# Nanobody design against an IrrE N-terminal-like domain-containing protein

Target, IrrE N-terminal-like domain-containing protein: MSSDYQFRGQRVSPLAEAQIQNSAIILCEVLGFKPSRSKNKKFDVCFERLAEYGITLDPVEDRDWSSATHLSIIGHYDPQTLTIRVPNSKYVEACKGDRTALAILFHELGHLVLGHQPSMHFSVMPPTQAEDAEWQADMFAEYALAHLNYEMRQLTFDFY

Starting nanobody, numbered sequentially along the chain: EVQLVESGGGLVKPGGSLRLSCAASGFTDPIGLMFWFRQAPGKEREFVSAINFQDTTYYADSVKGRFTISRDNAKNSLYLQMNSLRAEDTAVYYCVTLSGSDGRGYEYWGQGTLVTVSS

The two are predicted to dock like this:
Amino acid sequence: MSSDYQFRGQRVSPLAEAQIQNSAIILCEVLGFKPSRSKNKKFDVCFERLAEYGITLDPVEDRDWSSATHLSIIGHYDPQTLTIRVPNSKYVEACKGDRTALAILFHELGHLVLGHQPSMHFSVMPPTQAEDAEWQADMFAEYALAHLNYEMRQLTFDFY
Amino acid sequence: EVQLVESGGGLVKPGGSLRLSCAASGFTDPIGLMFWFRQAPGKEREFVSAINFQDTTYYADSVKGRFTISRDNAKNSLYLQMNSLRAEDTAVYYCVTLSGSDGRGYEYWGQGTLVTVSS
């Protein structure tokens, strides 16, 4: 009873880590993400390929982002329009290979690839970690980063 | 050995309907993302619709409300129901899937099926 998982996001159909890992690798390969030894990585070509798959990546001017969000979120995914929005500064950092910025973009892409929708129906059983959309998106991001030879952070998540 | 085979294309009048099918075979890993793309003569390929392994569907604005993507996991098949067809829907339609093995990802394309919308 007291061991119920503490949810961070919406409840979704469960995925095993291997399924999430495979999906992250496939997306990276198809978009052309490869490990780079250059000090200034150039992932903009990879992100630009999202449009070929109907995905809009919208880097929002930082002042407009601050006005619209009150700085309360660092990335956004709109499943109705297949649109990912981030502050332009984070997009630029991600294109240059900044891990934190890449994690933000891969997290939002994880929501898309893993099919997260606001109105998923659940069983009446208590939720599990594998059913947490935020856990799935975080794992997607970590496996994408690992594919690019970044260090994975700890797989267990802190809850507030 | 991996194959995607489209069928169901043909000549149809404006306002008509067609149902495209795509049979997938030879995949050893789960098929996660499946797409319909199209290419009109002299134009670049364009995204039409997608479905993921949780059956969430996505559509280009130009086809939203007229086209419906679906899949049948038991038959490993993908479908596109096209209603209220217009002349600008004339194109070769491609079934596309993203899949991988051995830590690699690949984009697989079928041969395409021609849809002609004309009076």
């Amino acid at each position: 009873m007291s061991s119920d998982y503490q949810f961070r996001g919406q409840r979704v159909s469960p995925l095993a880590e291997a399924q999430i890992q495979n999906s992250a690798i496939i997306l990276c390969e198809v978009l052309g993400f490869k490990p780079s030894r250059s000090k200034n990585k150039k992932f903009d070509v990879c992100f630009e390929r999202l449009a070929e798959y109907g995905i809009t990546l919208d880097p929002v001017e930082d002042r407009d982002w601050s006005s619209a969000t009150h700085l309360s979120i660092i990335g956004h995914y709109d499943p109705q329009t297949l649109t990912i929005r981030v502050p332009n500064s984070k997009y630029v950092e991600a294109c240059k290979g900044d891990r934190t910025a890449l994690a933000i973009l891969f997290h939002e892409l994880g929501h898309l690839v893993l099919g997260h929708q606001p109105s998923m129906h659940f069983s009446v059983m208590p939720p599990t970690q594998a059913e947490d959309a935020e856990w799935q998106a975080d794992m997607f991001a970590e496996y994408a980063l690992a594919h690019l030879n970044y260090e994975m952070r700890q797989l267990t998540f802190d809850f507030y | 050995e991996v194959q995607l085979v489209e069928s169901g294309g043909g000549l149809v009048k404006p306002g008509g309907s067609l149902r495209l099918s795509c049979a997938a075979s030879g995949f050893t890993d789960p098929i996660g993302l499946m797409f319909w793309f199209r290419q009109a003569p002299g134009k670049e390929r364009e995204f039409v619709s997608a479905i993921n392994f949780q059956d969430t569907t996505y559509y280009a604005d130009s086809v939203k409300g007229r086209f419906t993507i679906s899949r049948d996991n038991a038959k490993n098949s993908l479908y596109l129901q096209m209603n209220s067809l217009r002349a600008e829907d004339t194109a070769v339609y491609y079934c596309v899937t993203l899949s991988g093995s051995d830590g690699r990802g690949y984009e697989y394309w079928g041969q395409g099926t021609l849809v002609t919308v004309s009076s």

All structures and outcomes here are computed predictions, and binding was never measured.

Round 1. The starting nanobody received T57P/Y58Q/S99T/Y106S. Its CDR2 residue Y58 had rested against target L82 and L112 and hydrogen-bonded to the L112 backbone. T57 had no stable contact, while S99 and Y106 grazed target I26 and V30, respectively. Predicted binding was greatly reduced, and the starting design remained the current lead. The variant could not be placed reliably on the target. Loss of the Y58 ring was a plausible cause, though proline may also have distorted CDR2.

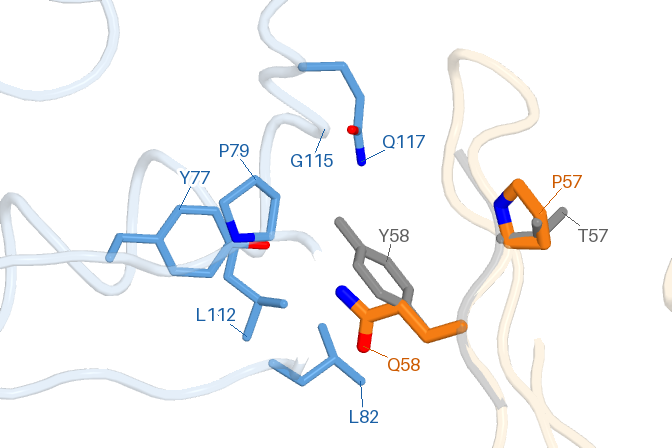
Y58Q and T57P overlaid on the starting pose near target L82, L112 and G115, with old side chains gray, new ones orange and target residues blue. These views use one predicted model apiece and draw its polar contacts as dashes; a bond that most other predictions lack is treated as absent in the text.

Round 2. The edits were G32L/N52S/Q54L/S99T. G32 in CDR1 had made no lasting contact. In CDR2, N52 had skimmed target residues L112 to G115, and Q54 had hydrogen-bonded to the target L114 backbone. S99 had brushed target I26. The modelled interface improved greatly, making this variant the current lead. L32 settled against target S23, I26 and V113, and L54 against target L15 and L114, while S52 and T99 stayed peripheral. Binder L98 also reached target Y53. Covering more hydrophobic surface probably outweighed the lost hydrogen bonds, including that from binder T56 to target G115, although no edit was isolated.

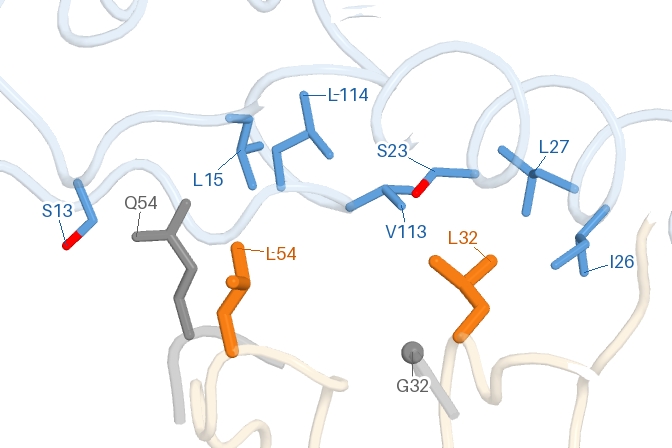
Q54L and G32L with target L15, S23, I26, V113 and L114.

Round 3. Y59V/G100W/G105V/E107F mainly altered CDR3. The G100 backbone had hydrogen-bonded to target N22, and E107 to target Y53. Y59 had lightly touched target L82, and G105 target I26 and E29. The variant underperformed badly in silico and was dropped. No dependable binding arrangement emerged. Bulky replacements for the glycines may have changed the loop's shape, and phenylalanine could not supply the E107 hydrogen bond.

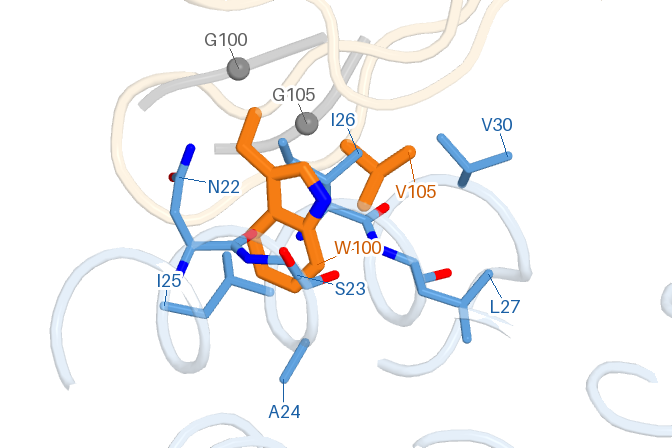
G105V and G100W overlaid on the lead's pose near target N22, I25, I26 and V30.

Round 4. Next came S52T/L54G/Y58T/G103A. L54 had covered target L15 and L114, and Y58 had met target L82 and bonded to the L112 backbone. S52 had grazed target V113, and G103 target I25, E29 and H147. Predicted binding was far weaker, so the current lead stood. The variant's position was uncertain, possibly because shrinking binder residues 54 and 58 removed much of CDR2's nonpolar surface.

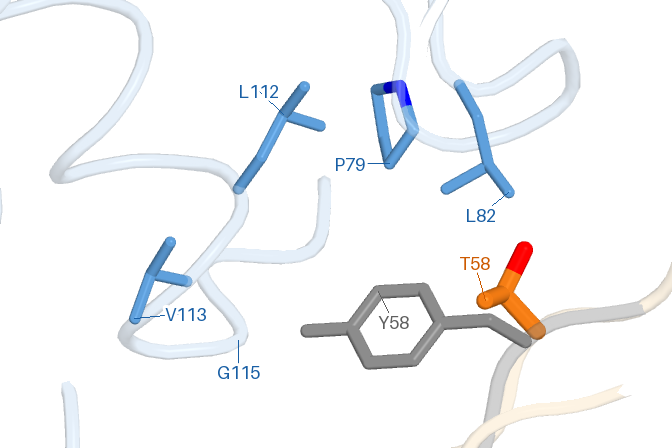
Y58T superimposed on the lead's pose beside target L82, L112 and V113.

Round 5. This round combined L32F/F35L/S52D/S101N. L32 had sat against target S23, I26 and V113, and F35 in CDR1 against target Y53. S52 and S101 had just reached target V113 and N22, respectively. The set was predicted to diminish binding sharply and was discarded. With no credible complex, the cause remained open. Aspartate may have put an unpaired charge near target backbone carbonyls, or F35L may have removed useful contact between aromatic rings.

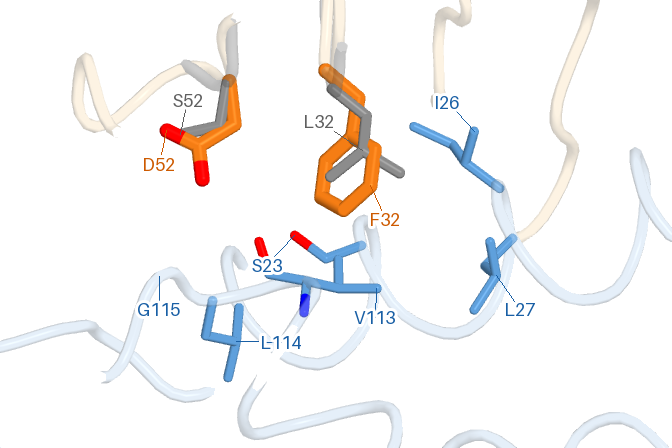
L32F and S52D overlaid on the lead's pose near target S23, I26, L27 and V113.

Round 6. The current lead received F35Y/T56F/Y59R/Y106M. F35 had leaned on target Y53 and T56 on target G115, while Y59 and Y106 had made glancing contact with target L82 and V30, respectively. The modelled interface deteriorated severely, and none of the edits was kept. The variant had no trustworthy placement. A large ring at binder position 56 might have crowded the target loop, and the added hydroxyl at 35 might have been costly to bury.

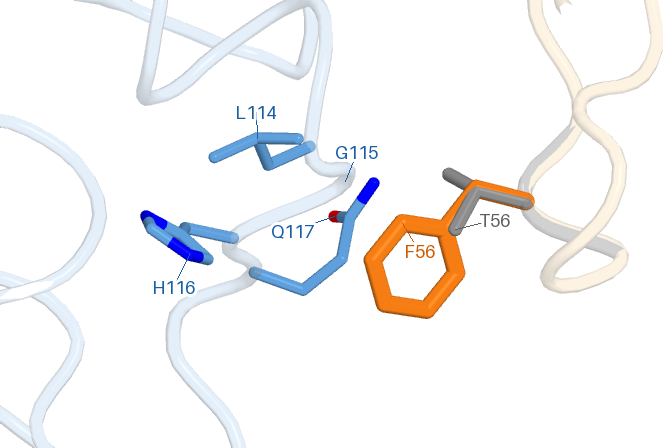
T56F laid onto the lead's pose beside target L114, G115, H116 and Q117.

Round 7. L32F/S52N was tried next. L32 had contacted target S23, I26 and V113, whereas S52 had only brushed V113. Predicted binding was improved, and the variant became the current lead. F32 kept the leucine's partners and extended to target L27. The restored N52 hydrogen-bonded to the target V113 backbone, as did binder Y58. Some packing was lost, including that of binder L54 on target L114 and binder L98 on target Y53. The ring probably filled the space between target helices more fully, and the amide could reach farther than serine, but their contributions were not separated.

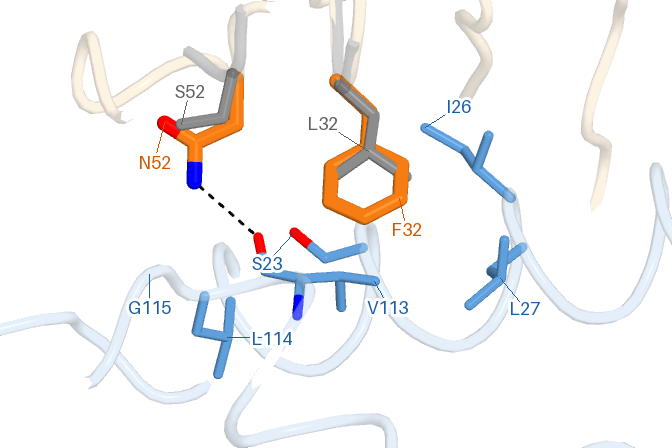
L32F and S52N with target S23, I26, L27 and V113.

Round 8. The edits were N52D/Y58K/Y59R/L98G. N52 had bonded to the target V113 backbone. Y58 had lain against target L82 and L112 and bonded to the L112 and V113 backbone. Y59 had grazed target L82, and L98 in CDR3 had covered target V30. Predicted binding fell steeply, leaving the current lead in place. No reliable pose was found. Charged side chains probably suited this uncharged patch poorly, and aspartate, unlike asparagine, normally cannot donate a side-chain hydrogen bond. Removing the leucine may have added to the loss.

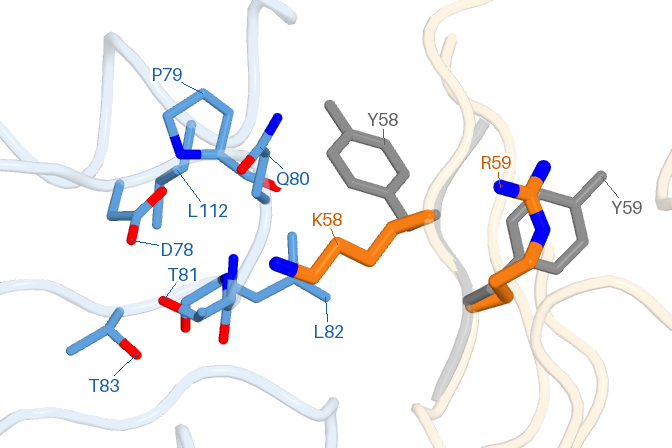
Y58K and Y59R overlaid on the lead's pose near target Q80, L82 and L112.

Round 9. T99I/G105K changed CDR3 alone. T99 had lightly touched target I26, and the G105 backbone had hydrogen-bonded to target E29. The variant underperformed in silico and was not carried forward. I99 remained marginal and K105 found no stable partner. Binder Y106 gained contact with target I26 and E29, but binder G100 lost its bond to target N22. Replacing the flexible glycine may have rearranged the loop.

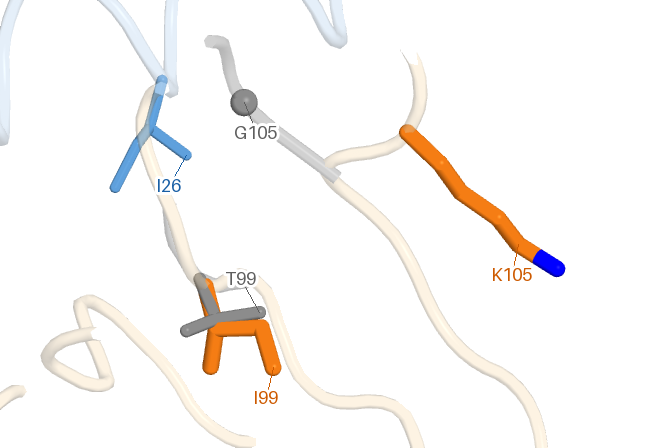
G105K and T99I near target I26, with the earlier binder laid onto the new pose.

Round 10. This round made F53H/L98W. Binder F53 in CDR2 had rested on target L15 and L114, and L98 on target V30. Predicted binding was much weaker, and the current lead was retained. H53 kept only target L114, whereas W98 spread over target I26, L27, V30 and Y53. Binder F32 lost target L27, and binder Y58 its bond to target V113. Tryptophan may have competed with F32 for space, while the more polar histidine probably matched the target leucines less well.

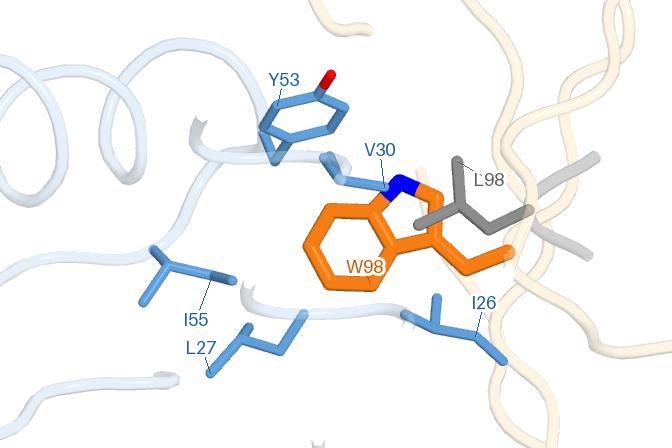
L98W with target I26, L27, V30 and Y53.

Round 11. Y59N/L98I/Y106Q/E107T followed. E107 had lain along target V30 and Y53 and hydrogen-bonded to the latter, and L98 had also met V30. Y59 and Y106 had skimmed target L82 and V30, respectively. The modelled interface deteriorated greatly, so the set was dropped. T107 still bonded to target Y53 but left V30, I98 touched both, and N59 and Q106 stayed peripheral. Binder F32 lost target L27, binder G100 lost its bond to target N22, and binder Y58 traded its bond to target V113 for one to G115. These scattered changes did not clearly explain so large a decline.

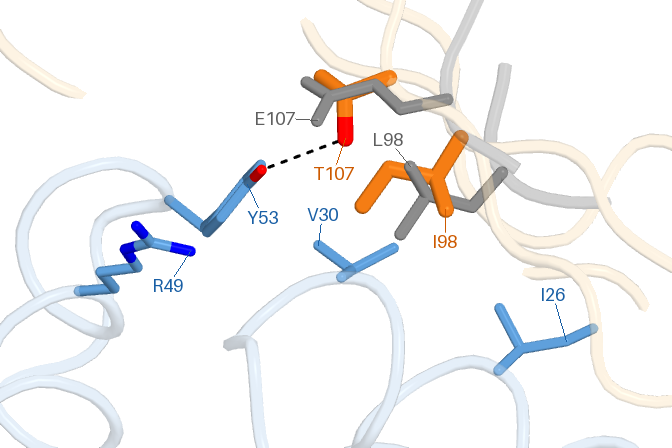
E107T and L98I with target I26, V30, R49 and Y53.

Round 12. The edits were Y59M/G100Q. Y59 had only brushed target L82, while G100 had bonded through its backbone to target N22. The pair was predicted to diminish binding greatly and was set aside. M59 made no lasting contact. Q100 hydrogen-bonded to target N22 and lay against I25 and I26, but binder F32 left target S23, L27 and V113 for N22. The added side chain at 100 seemed to gain its contacts at the cost of unseating F32.

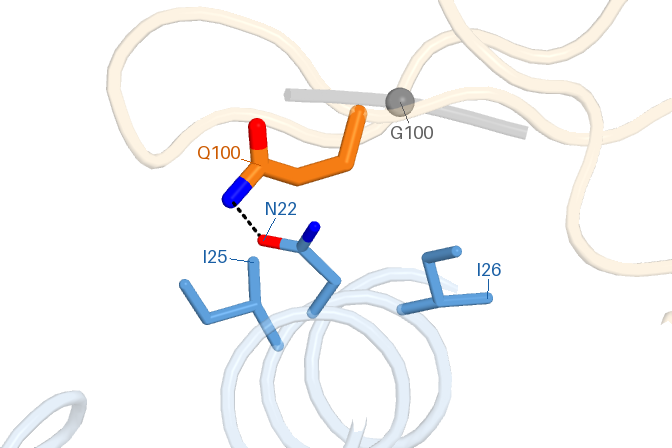
G100Q with target N22, I25 and I26.

Round 13. F53S/G100V replaced the binder ring that had covered target L15 and L114 and the glycine that had bonded to target N22. In silico, the variant underperformed the current lead by a wide margin and was discarded. S53 had no stable contact, V100 pressed on target N22, I25 and I26, and the nanobody shifted. Binder F32 again lost target S23, L27 and V113. That repetition suggested there was little room for a side chain at 100, though removing the F53 ring probably contributed.

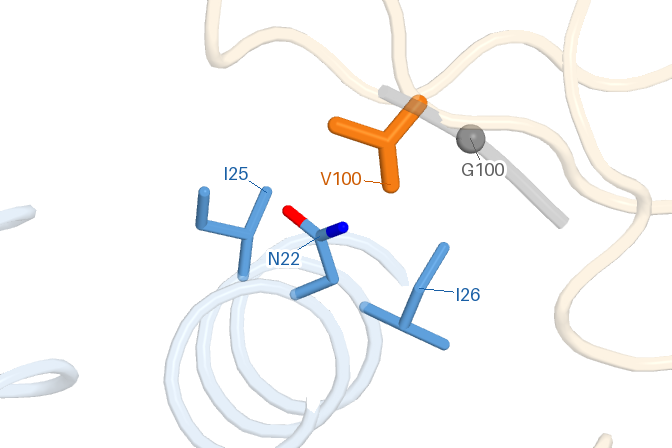
G100V with target N22, I25 and I26.

Round 14. This round combined P30D/L33W/Y58F/E107T. In CDR1, P30 had grazed target N22 and I26, and L33 had no persistent contact. Y58 had engaged target L82, L112 and V113, and E107 target V30 and Y53. Predicted binding was sharply reduced, and the current lead stood. The complex was too uncertain for contacts to explain the result. The CDR1 edits may have disturbed the neighbouring F32, but the lost hydroxyl at 58 and the shorter side chain at 107 were also candidates.

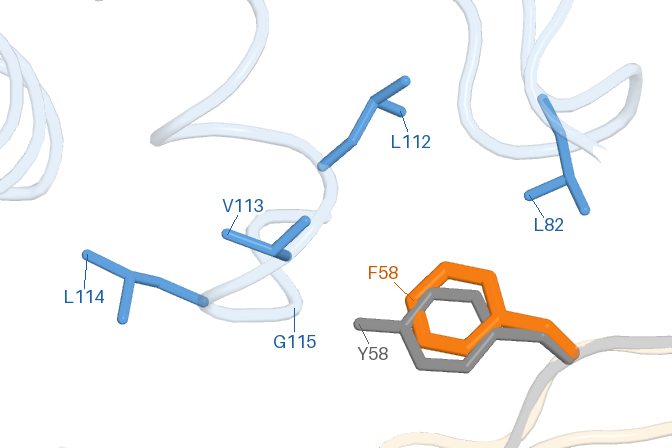
Y58F superimposed on the lead's pose near target L82, L112 and V113.

Round 15. The next pair was M34Q/Y58F. M34 in CDR1 had no regular target partner. Y58 had packed against target L82 and L112 and hydrogen-bonded to the L112 and V113 backbone. Predicted binding was essentially unchanged, and the edits were not adopted. F58 retained only the packing on target L82. Unless M34Q compensated, the hydroxyl was dispensable, which pointed to the other edits as the likelier problem in round 14.

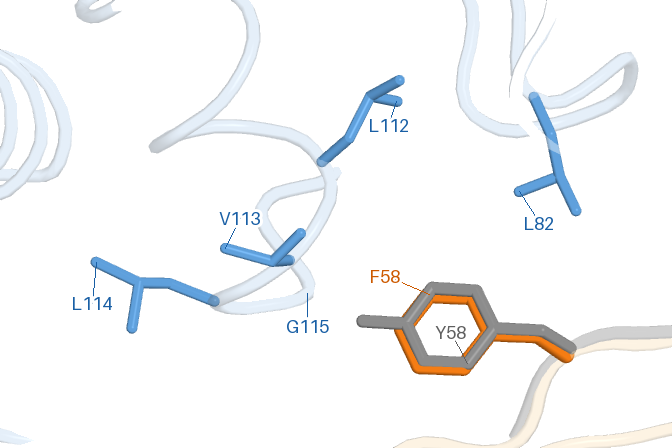
Y58F with target L82, L112 and V113.

Round 16. The current lead received F32M/Y58E/R104M/E107W. F32 had nestled among target S23, I26, L27 and V113, and Y58 had engaged target L82, L112 and V113. R104 had skimmed target I25, I26 and E29, and E107 had contacted target V30 and Y53. Predicted binding was far weaker, and the edits were dropped. The variant found no convincing position, plausibly because the rings at binder positions 32 and 58 and the E107 carboxylate were all removed together.

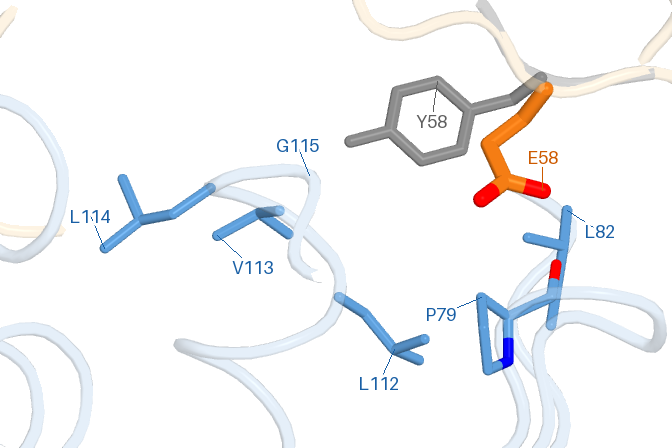
Y58E overlaid on the lead's pose near target L82, L112 and V113.

The best design overall came from round 7 and far outperformed the start in silico. It carried G32F/Q54L/S99T, with position 52 back at asparagine.

Final nanobody: EVQLVESGGGLVKPGGSLRLSCAASGFTDPIFLMFWFRQAPGKEREFVSAINFLDTTYYADSVKGRFTISRDNAKNSLYLQMNSLRAEDTAVYYCVTLTGSDGRGYEYWGQGTLVTVSS

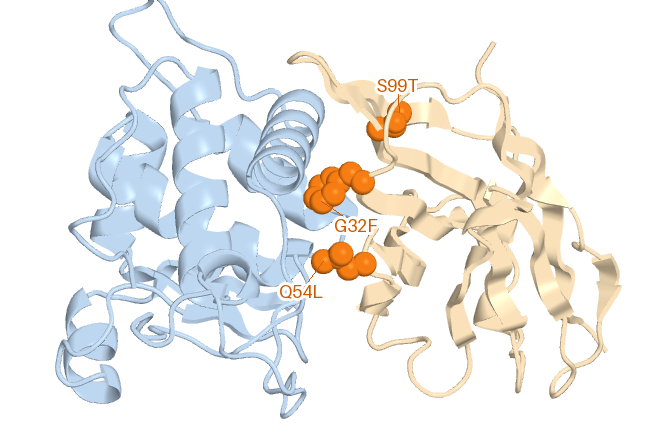
The final complex, with the target pale blue, the binder pale orange and side chains that differ from the start as orange spheres.

The predictions favored a binder that covered the target's hydrophobic patches with closely fitting side chains. That meant phenylalanine at binder position 32 against target I26, L27 and V113, with binder F53 and L54 over the patch formed by target L15 and L114. Position 58 appeared to need an aromatic ring against target L82, with the hydroxyl optional, and neutral N52 suited the target V113 backbone. Binder F35 and framework residues F37 and F47 surrounded target Y53, although the framework pair was never varied. In CDR3, the preferred arrangement had L98 on target V30, E107 bonded to target Y53, and glycines at 100 and 105 offering their backbones to target N22 and E29.

The predictions disfavored sets that put charge at binder positions 52 or 58, removed the rings at 35, 53 or 58, replaced those glycines, or changed L98 or E107. Because the edits came in groups, these preferences remained inferences. Added contacts did not improve predicted binding in the variants where F32 lost part of its seat.